The target is a bacterial protein domain of the blue (type 1) copper family. Its binding site here is a patch of neighboring loops, with a strand at one edge.

Target sequence: MSSTAQVTIRDFSFSPSTMPIKAGTTVTWTNNGPMSHTTVSDNGVWTSATLAPPSGGGGYGGGTAGQTFQFTFSTPGTYPYHCSIHPPAQYPDFVGTITVTP

Starting design, a helical minibinder of 93 residues: SNAVEREKRRLRREIERLIRRLRRELRRALARARARVASASATDGDRDRLEALQDIARSFAIIERNYRKRRATATVAQLELTASLLETLLRAI

Computed backbone of the complex, before any changes:
Amino acid sequence: MSSTAQVTIRDFSFSPSTMPIKAGTTVTWTNNGPMSHTTVSDNGVWTSATLAPPSGGGGYGGGTAGQTFQFTFSTPGTYPYHCSIHPPAQYPDFVGTITVTP
Amino acid sequence: SNAVEREKRRLRREIERLIRRLRRELRRALARARARVASASATDGDRDRLEALQDIARSFAIIERNYRKRRATATVAQLELTASLLETLLRAI
Repeated sequence: MSSTAQVTIRDFSFSPSTMPIKAGTTVTWTNNGPMSHTTVSDNGVWTSATLAPPSGGGGYGGGTAGQTFQFTFSTPGTYPYHCSIHPPAQYPDFVGTITVTP
Repeated sequence: SNAVEREKRRLRREIERLIRRLRRELRRALARARARVASASATDGDRDRLEALQDIARSFAIIERNYRKRRATATVAQLELTASLLETLLRAI
């Protein structure tokens, strides 16, 4: 089976912010913060839809998990990315990098 | 320009009003949620509610710190985003 790895999104960070993986790994981003976020490659490799927060909307204890985005990295390289809703110009620590090795 | 500086001052006043309101509402909501979780009849919904408010509190702290750091140099767009984020957190309470 291929490897999997997880990135947690909170307001206003990706955790881990730098993540080494092997080629063939599927990365899942999950939004665990109270606001909507995206994960968007700086180089156009992927663009998520808006990932809604847990509890979706105004209901307390609503029970909906935060939305996720997945991408499988097949080519070795360095893949910087950001949130497009909360840009690095204002939230400079809200960036991430996936590093892919053979 | 004079119009840009006037708009920045308006946005700063709005943001500071939102910060005060958010701090008050969040303190009240956290107190109520903590009391509910401490009850013998506490539900998983009560615990989920408290956790959600704690997440809002963490986000609020980051937004406020960012605002204070950038208050003097922020663009109109950056101030507008800040106000929008605070309004979103307030609605989430």

Every structure and outcome below is a computational prediction rather than an experimental finding. The binder's second helix lies along target R10, D11 and F12, and its third faces target M35 and H86; both reach target P34 and Q90. Each candidate is made from, and compared with, the best design so far, called the incumbent. Mutations always refer to the binder.

L85D brings a large predicted gain. The leucine on helix 3 rests against target F12, M35, H86 and Y91. Aspartate keeps the M35 contact and hydrogen bonds to H86 and Y91, while binder L81 settles against H86. These rings have polar groups that leucine cannot satisfy, which probably explains the benefit. This candidate becomes the incumbent.

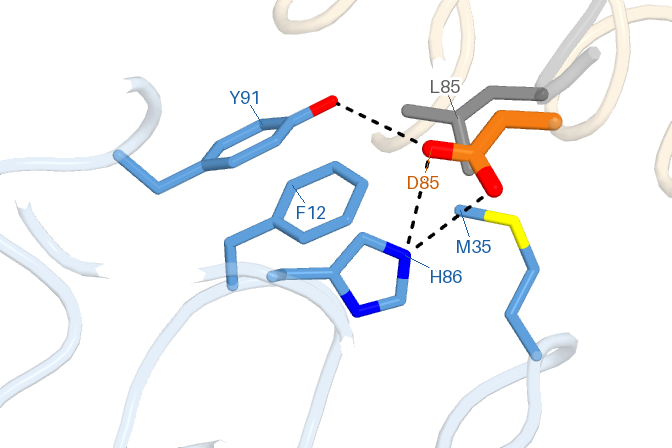
L85D beside target F12, M35, H86 and Y91, with the old side chain gray, the new one orange and target residues blue. Here and below, any dashes link polar atoms that lie close in one sampled model; some don't hold up in repeat predictions, and the text doesn't count them.

D46S/I63W is expected to be a much weaker binder. Position 46 has no stable target contact either way. On helix 2, tryptophan keeps isoleucine's contact with target F12 and adds M35, but binder N66 loses its hydrogen bond to the target Q90 backbone, and binder L81 and T88 lose their packing. The bulky ring may disturb the fit.

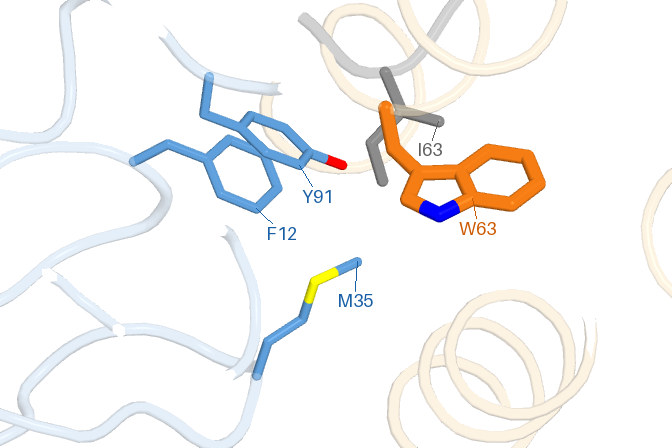
I63W with target F12, M35 and Y91.

With R49Q/I62L/R70I/D85K, predicted affinity decreases sharply. No reliable bound arrangement emerges, so there are no new contacts to interpret. Replacing the aspartate that bonds to target H86 and Y91 with a long, positive lysine is a plausible cause, but it is not tested alone.

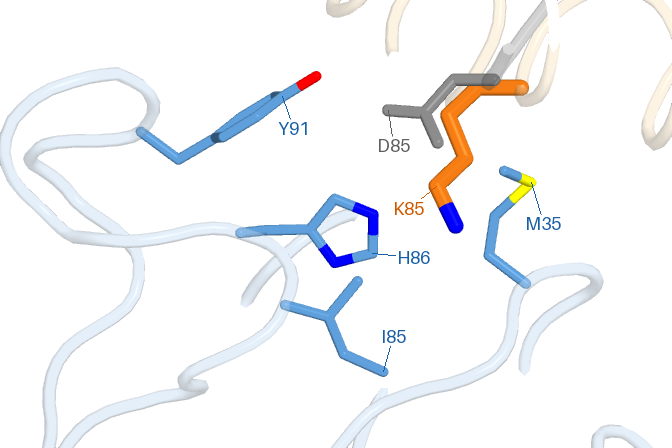
D85K with target M35, H86 and Y91.

R70L/R71K is predicted to bind better. Binder R70, on helix 2, only grazes target A89, whereas leucine lies against target Q90, perhaps offering a firmer surface for its methylene groups. Loop position 71 makes no lasting contact with either side chain. Binder N66 gains packing on target Y91, and binder Q78 loses a backbone hydrogen bond to target Q90. Both mutations enter the incumbent.

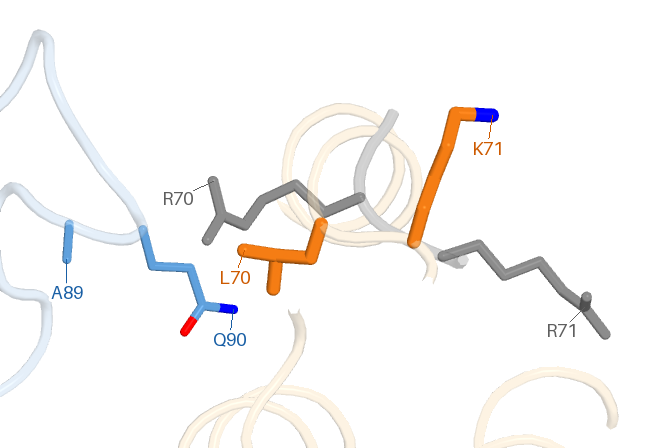
R70L/R71K with target A89 and Q90.

I56L/I63T/L70K/T88F gives a predicted loss. Binder L56 and F88 gain contact with target P34, and K70 trades packing on target Q90 for a hydrogen bond to the target A89 backbone. Meanwhile the smaller, polar T63 only skims target F12. The packing surrendered at 63 and 70 may outweigh the additions.

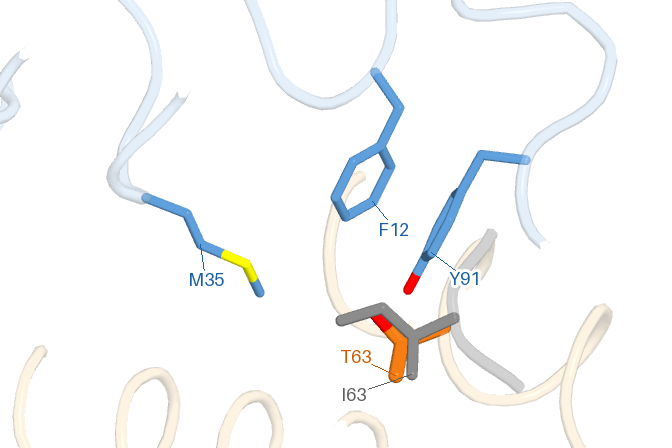
I63T with target F12, M35 and Y91.

D55E/I62V/R65M/L81R leaves predicted affinity about the same. Binder E55 preserves the salt bridge to target R10 and adds P34, V62 still meets target F12 and Y91, and position 65 stays out of contact. Binder R81 retains target H86 and reaches target I85, presumably because arginine's long stem can stand in for leucine. The incumbent stays.

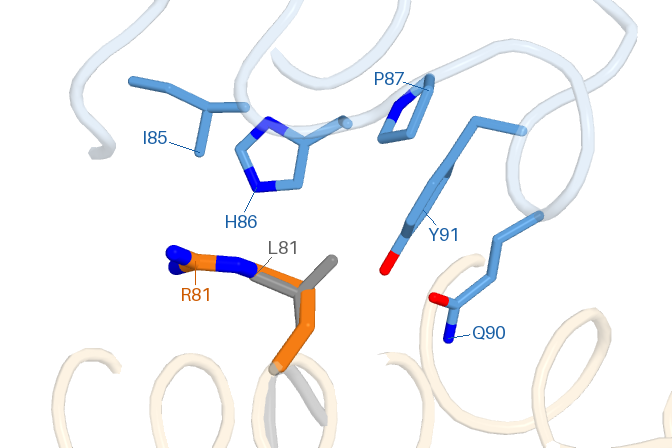
L81R with target I85, H86 and Q90.

Q78E/D85F is predicted to bind far worse. On helix 3, glutamate lies against target Q90 as glutamine does, but adds a charge. Phenylalanine touches target M35, I85, H86 and Y91, yet cannot keep aspartate's hydrogen bond to H86, and binder L81 loses that histidine too. Either mutation could be responsible.

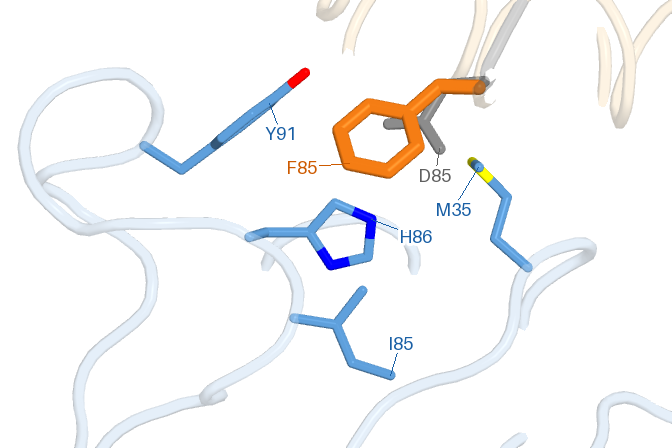
D85F with target M35, I85, H86 and Y91.

T88V makes no appreciable difference to predicted binding. Both side chains sit against target M35 from helix 3. Valine has nearly threonine's shape without its hydroxyl, so that group appears dispensable.

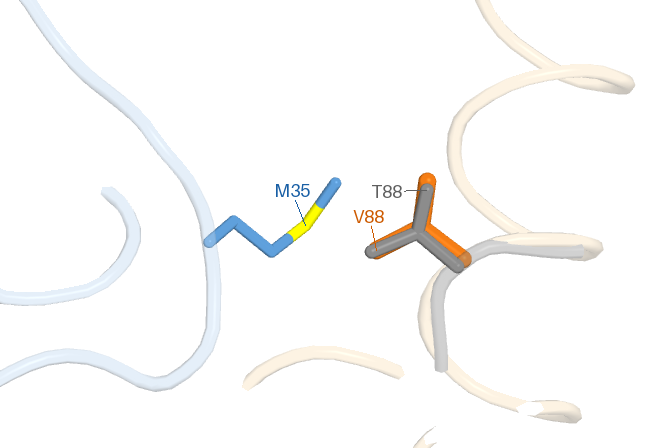
T88V with target M35.

T88I is likewise expected to bind about as well as the incumbent. Isoleucine keeps the contact with target M35, and its extra carbon finds no new partner. Threonine is retained.

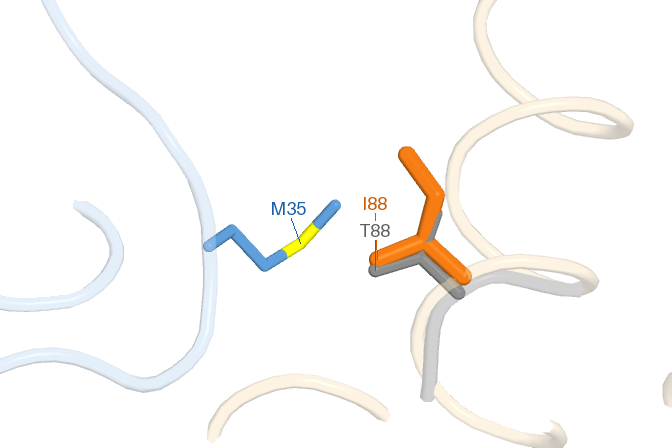
T88I with target M35.

A large predicted loss follows Q78N/L81S/T82Y/D85N. Binder N78 gains a hydrogen bond to target Q90, but Y82 forfeits the one threonine makes there. The short S81 no longer reaches target H86, and the neutral N85 bonds to target Y91 instead of H86. Helix 3 thus lets go of the histidine, a likely contributor.

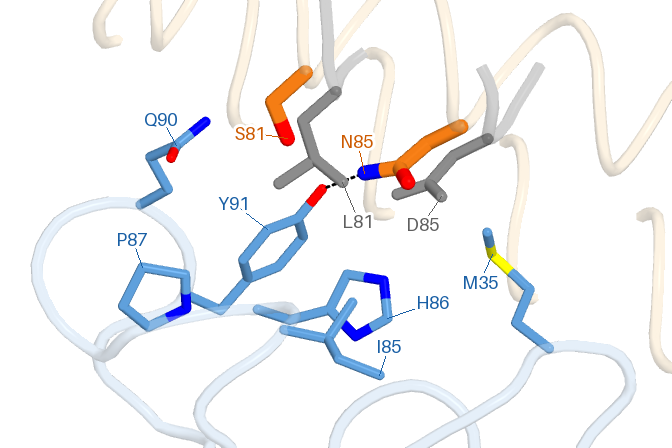
D85N and L81S with target M35, H86, Q90 and Y91.

Q78L/L81Y is expected to be a far weaker binder. Leucine at 78 still contacts target Q90. Tyrosine at 81 gives up leucine's packing on target H86 and merely brushes target I85 and Q90, suggesting that its rigid ring fits poorly.

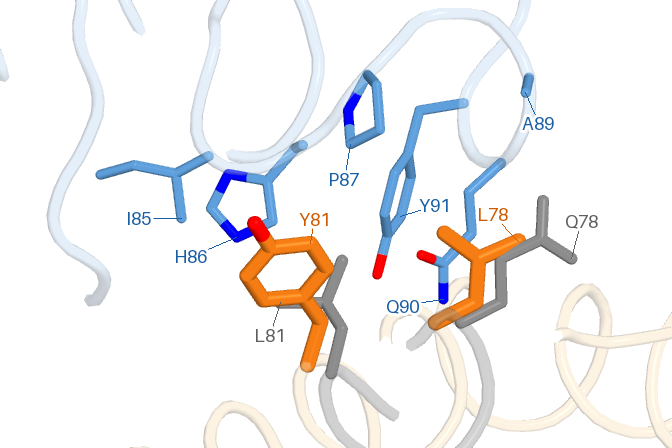
L81Y and Q78L with target I85, H86 and Q90.

Q78L alone also decreases predicted affinity greatly, so the previous loss need not depend on the tyrosine. The contacts explain little: packing on target Q90 persists, and although binder N66 loses target Y91, that also happens harmlessly with T88V and T88I. Glutamine's particular size and neutral amide may matter together.

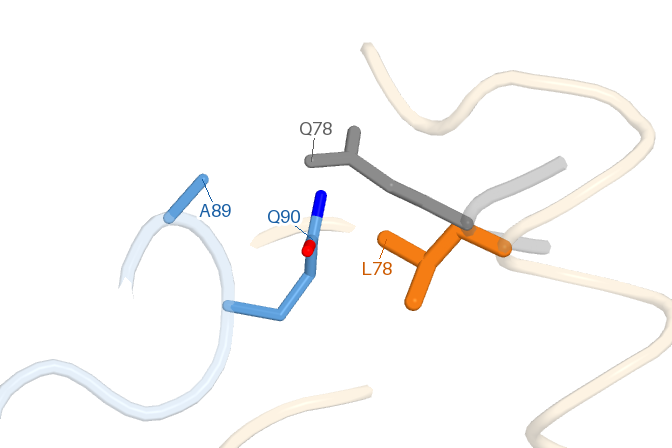
Q78L with target A89 and Q90.

For S59M, predicted binding is essentially unchanged. The serine on helix 2 hydrogen bonds to target D11; methionine abandons that bond and spreads over target D11, F12, P34 and M35. Salt bridges appear from binder E51 to target R10 and binder R58 to target D11, but binder D55 approaches the like-charged D11. These effects may cancel, and serine stays.

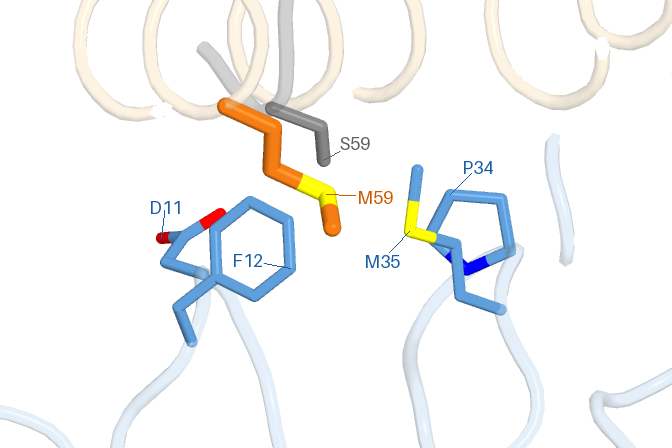
S59M with target D11, F12, P34 and M35.

S59L/D85P produces a steep predicted loss. Leucine covers the same target residues as methionine does, which points suspicion toward position 85. Proline still touches target M35 but cannot hydrogen bond to H86, and it tends to distort helices. Binder L81 also loses contact with the histidine.

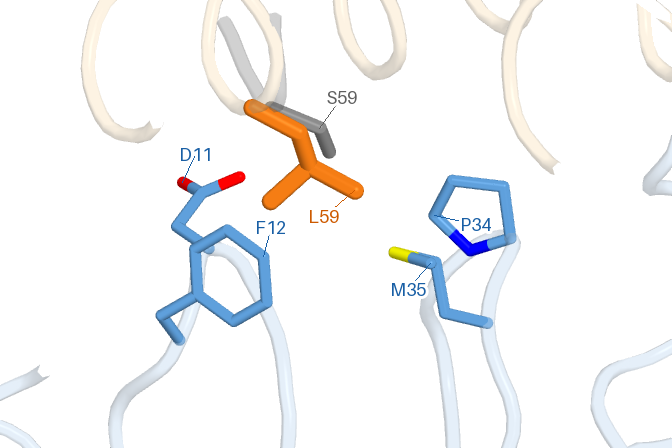
S59L with target D11, F12, P34 and M35.

A52R/D55N/E87Q/A92L is expected to be a stronger binder. On helix 3, leucine reaches target P34, which alanine does not, placing a nonpolar side chain against the proline ring. Binder R52 grazes target G57 and G58, N55 gives up the salt bridge to target R10, and position 87 remains out of contact. Binder R58 now forms a salt bridge with target D11, while binder S59 shifts from D11 to F12. The new packing and a more positive charge may both help, but no mutation is isolated. The whole set joins the incumbent.

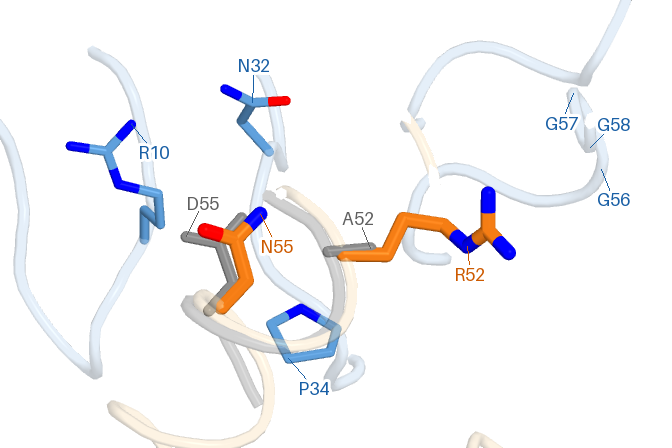
D55N and A52R with target R10, N32, P34, G57 and G58.

Predicted affinity falls a long way with D48E/I62V/Q78K/L92W. Binder E48 skims a glycine-rich target loop, and V62 loses isoleucine's contact with target D11. Binder W92 hydrogen bonds to the target P34 backbone and reaches target P53 and P54, but binder R58 loses its salt bridge. Lysine at 78 still touches target Q90; given Q78L, losing the glutamine is a reasonable suspect.

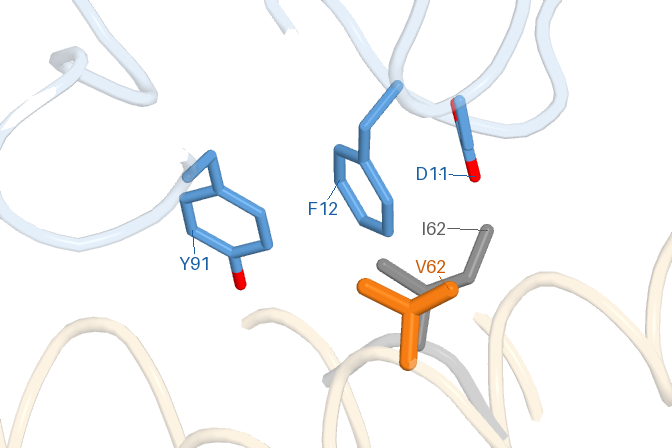
I62V with target D11, F12 and Y91.

N55L/L70Y/Q78L/D85R is predicted to bind much worse. The binder shifts on the target. Its L55 meets target P34 and L78 stays on target Q90, but Y70 loses contact, R85 touches target M35 without bonding to H86, and the binder R58 salt bridge disappears. Q78L is costly even alone, so the other mutations' shares are uncertain.

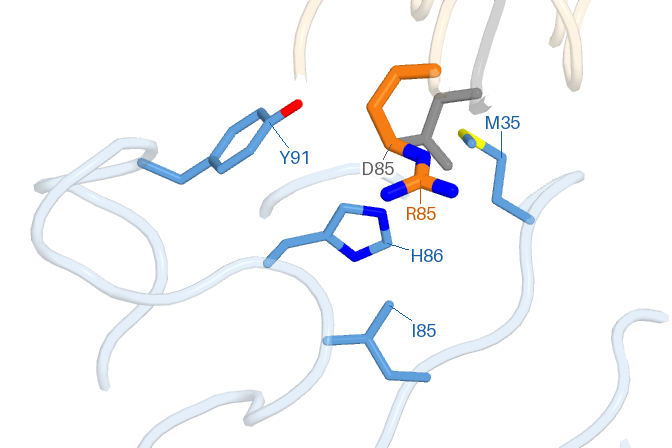
D85R with target M35, I85, H86 and Y91.

The best design overall carries A52R/D55N/R70L/R71K/L85D/E87Q/A92L. It is predicted to bind far better than the starting design, with a confidently modelled interface.

Final sequence: SNAVEREKRRLRREIERLIRRLRRELRRALARARARVASASATDGDRDRLERLQNIARSFAIIERNYRKLKATATVAQLELTASDLQTLLRLI

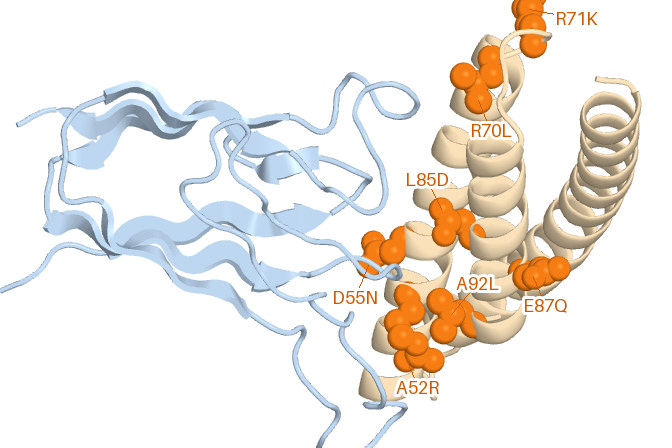
The final complex, with the target pale blue, the binder pale orange and side chains that differ from the start as orange spheres.

The predictions favor, most clearly, aspartate at binder position 85, hydrogen bonded to target H86, and glutamine at 78, beside target Q90. Each is supported by a single mutation, and every candidate replacing either has a large predicted loss. Around target Q90, the favored design also uses small polar side chains, N66 and T82, for hydrogen bonds, with L70 for packing.

Elsewhere the models favor moderately sized nonpolar side chains: binder I62 and I63 on target F12, L81 on target H86, and L89 and L92 on target P34. Binder R58 supplies a positive partner for target D11. There is latitude at 88, where threonine, valine and isoleucine serve equally, and at 59, which accepts serine or methionine. Large aromatics at 63, 70, 81, 82, 85, 88 and 92 appear only in losing candidates and are best avoided, although each comes with other mutations. Extra contacts alone do not reliably bring a predicted gain against this target.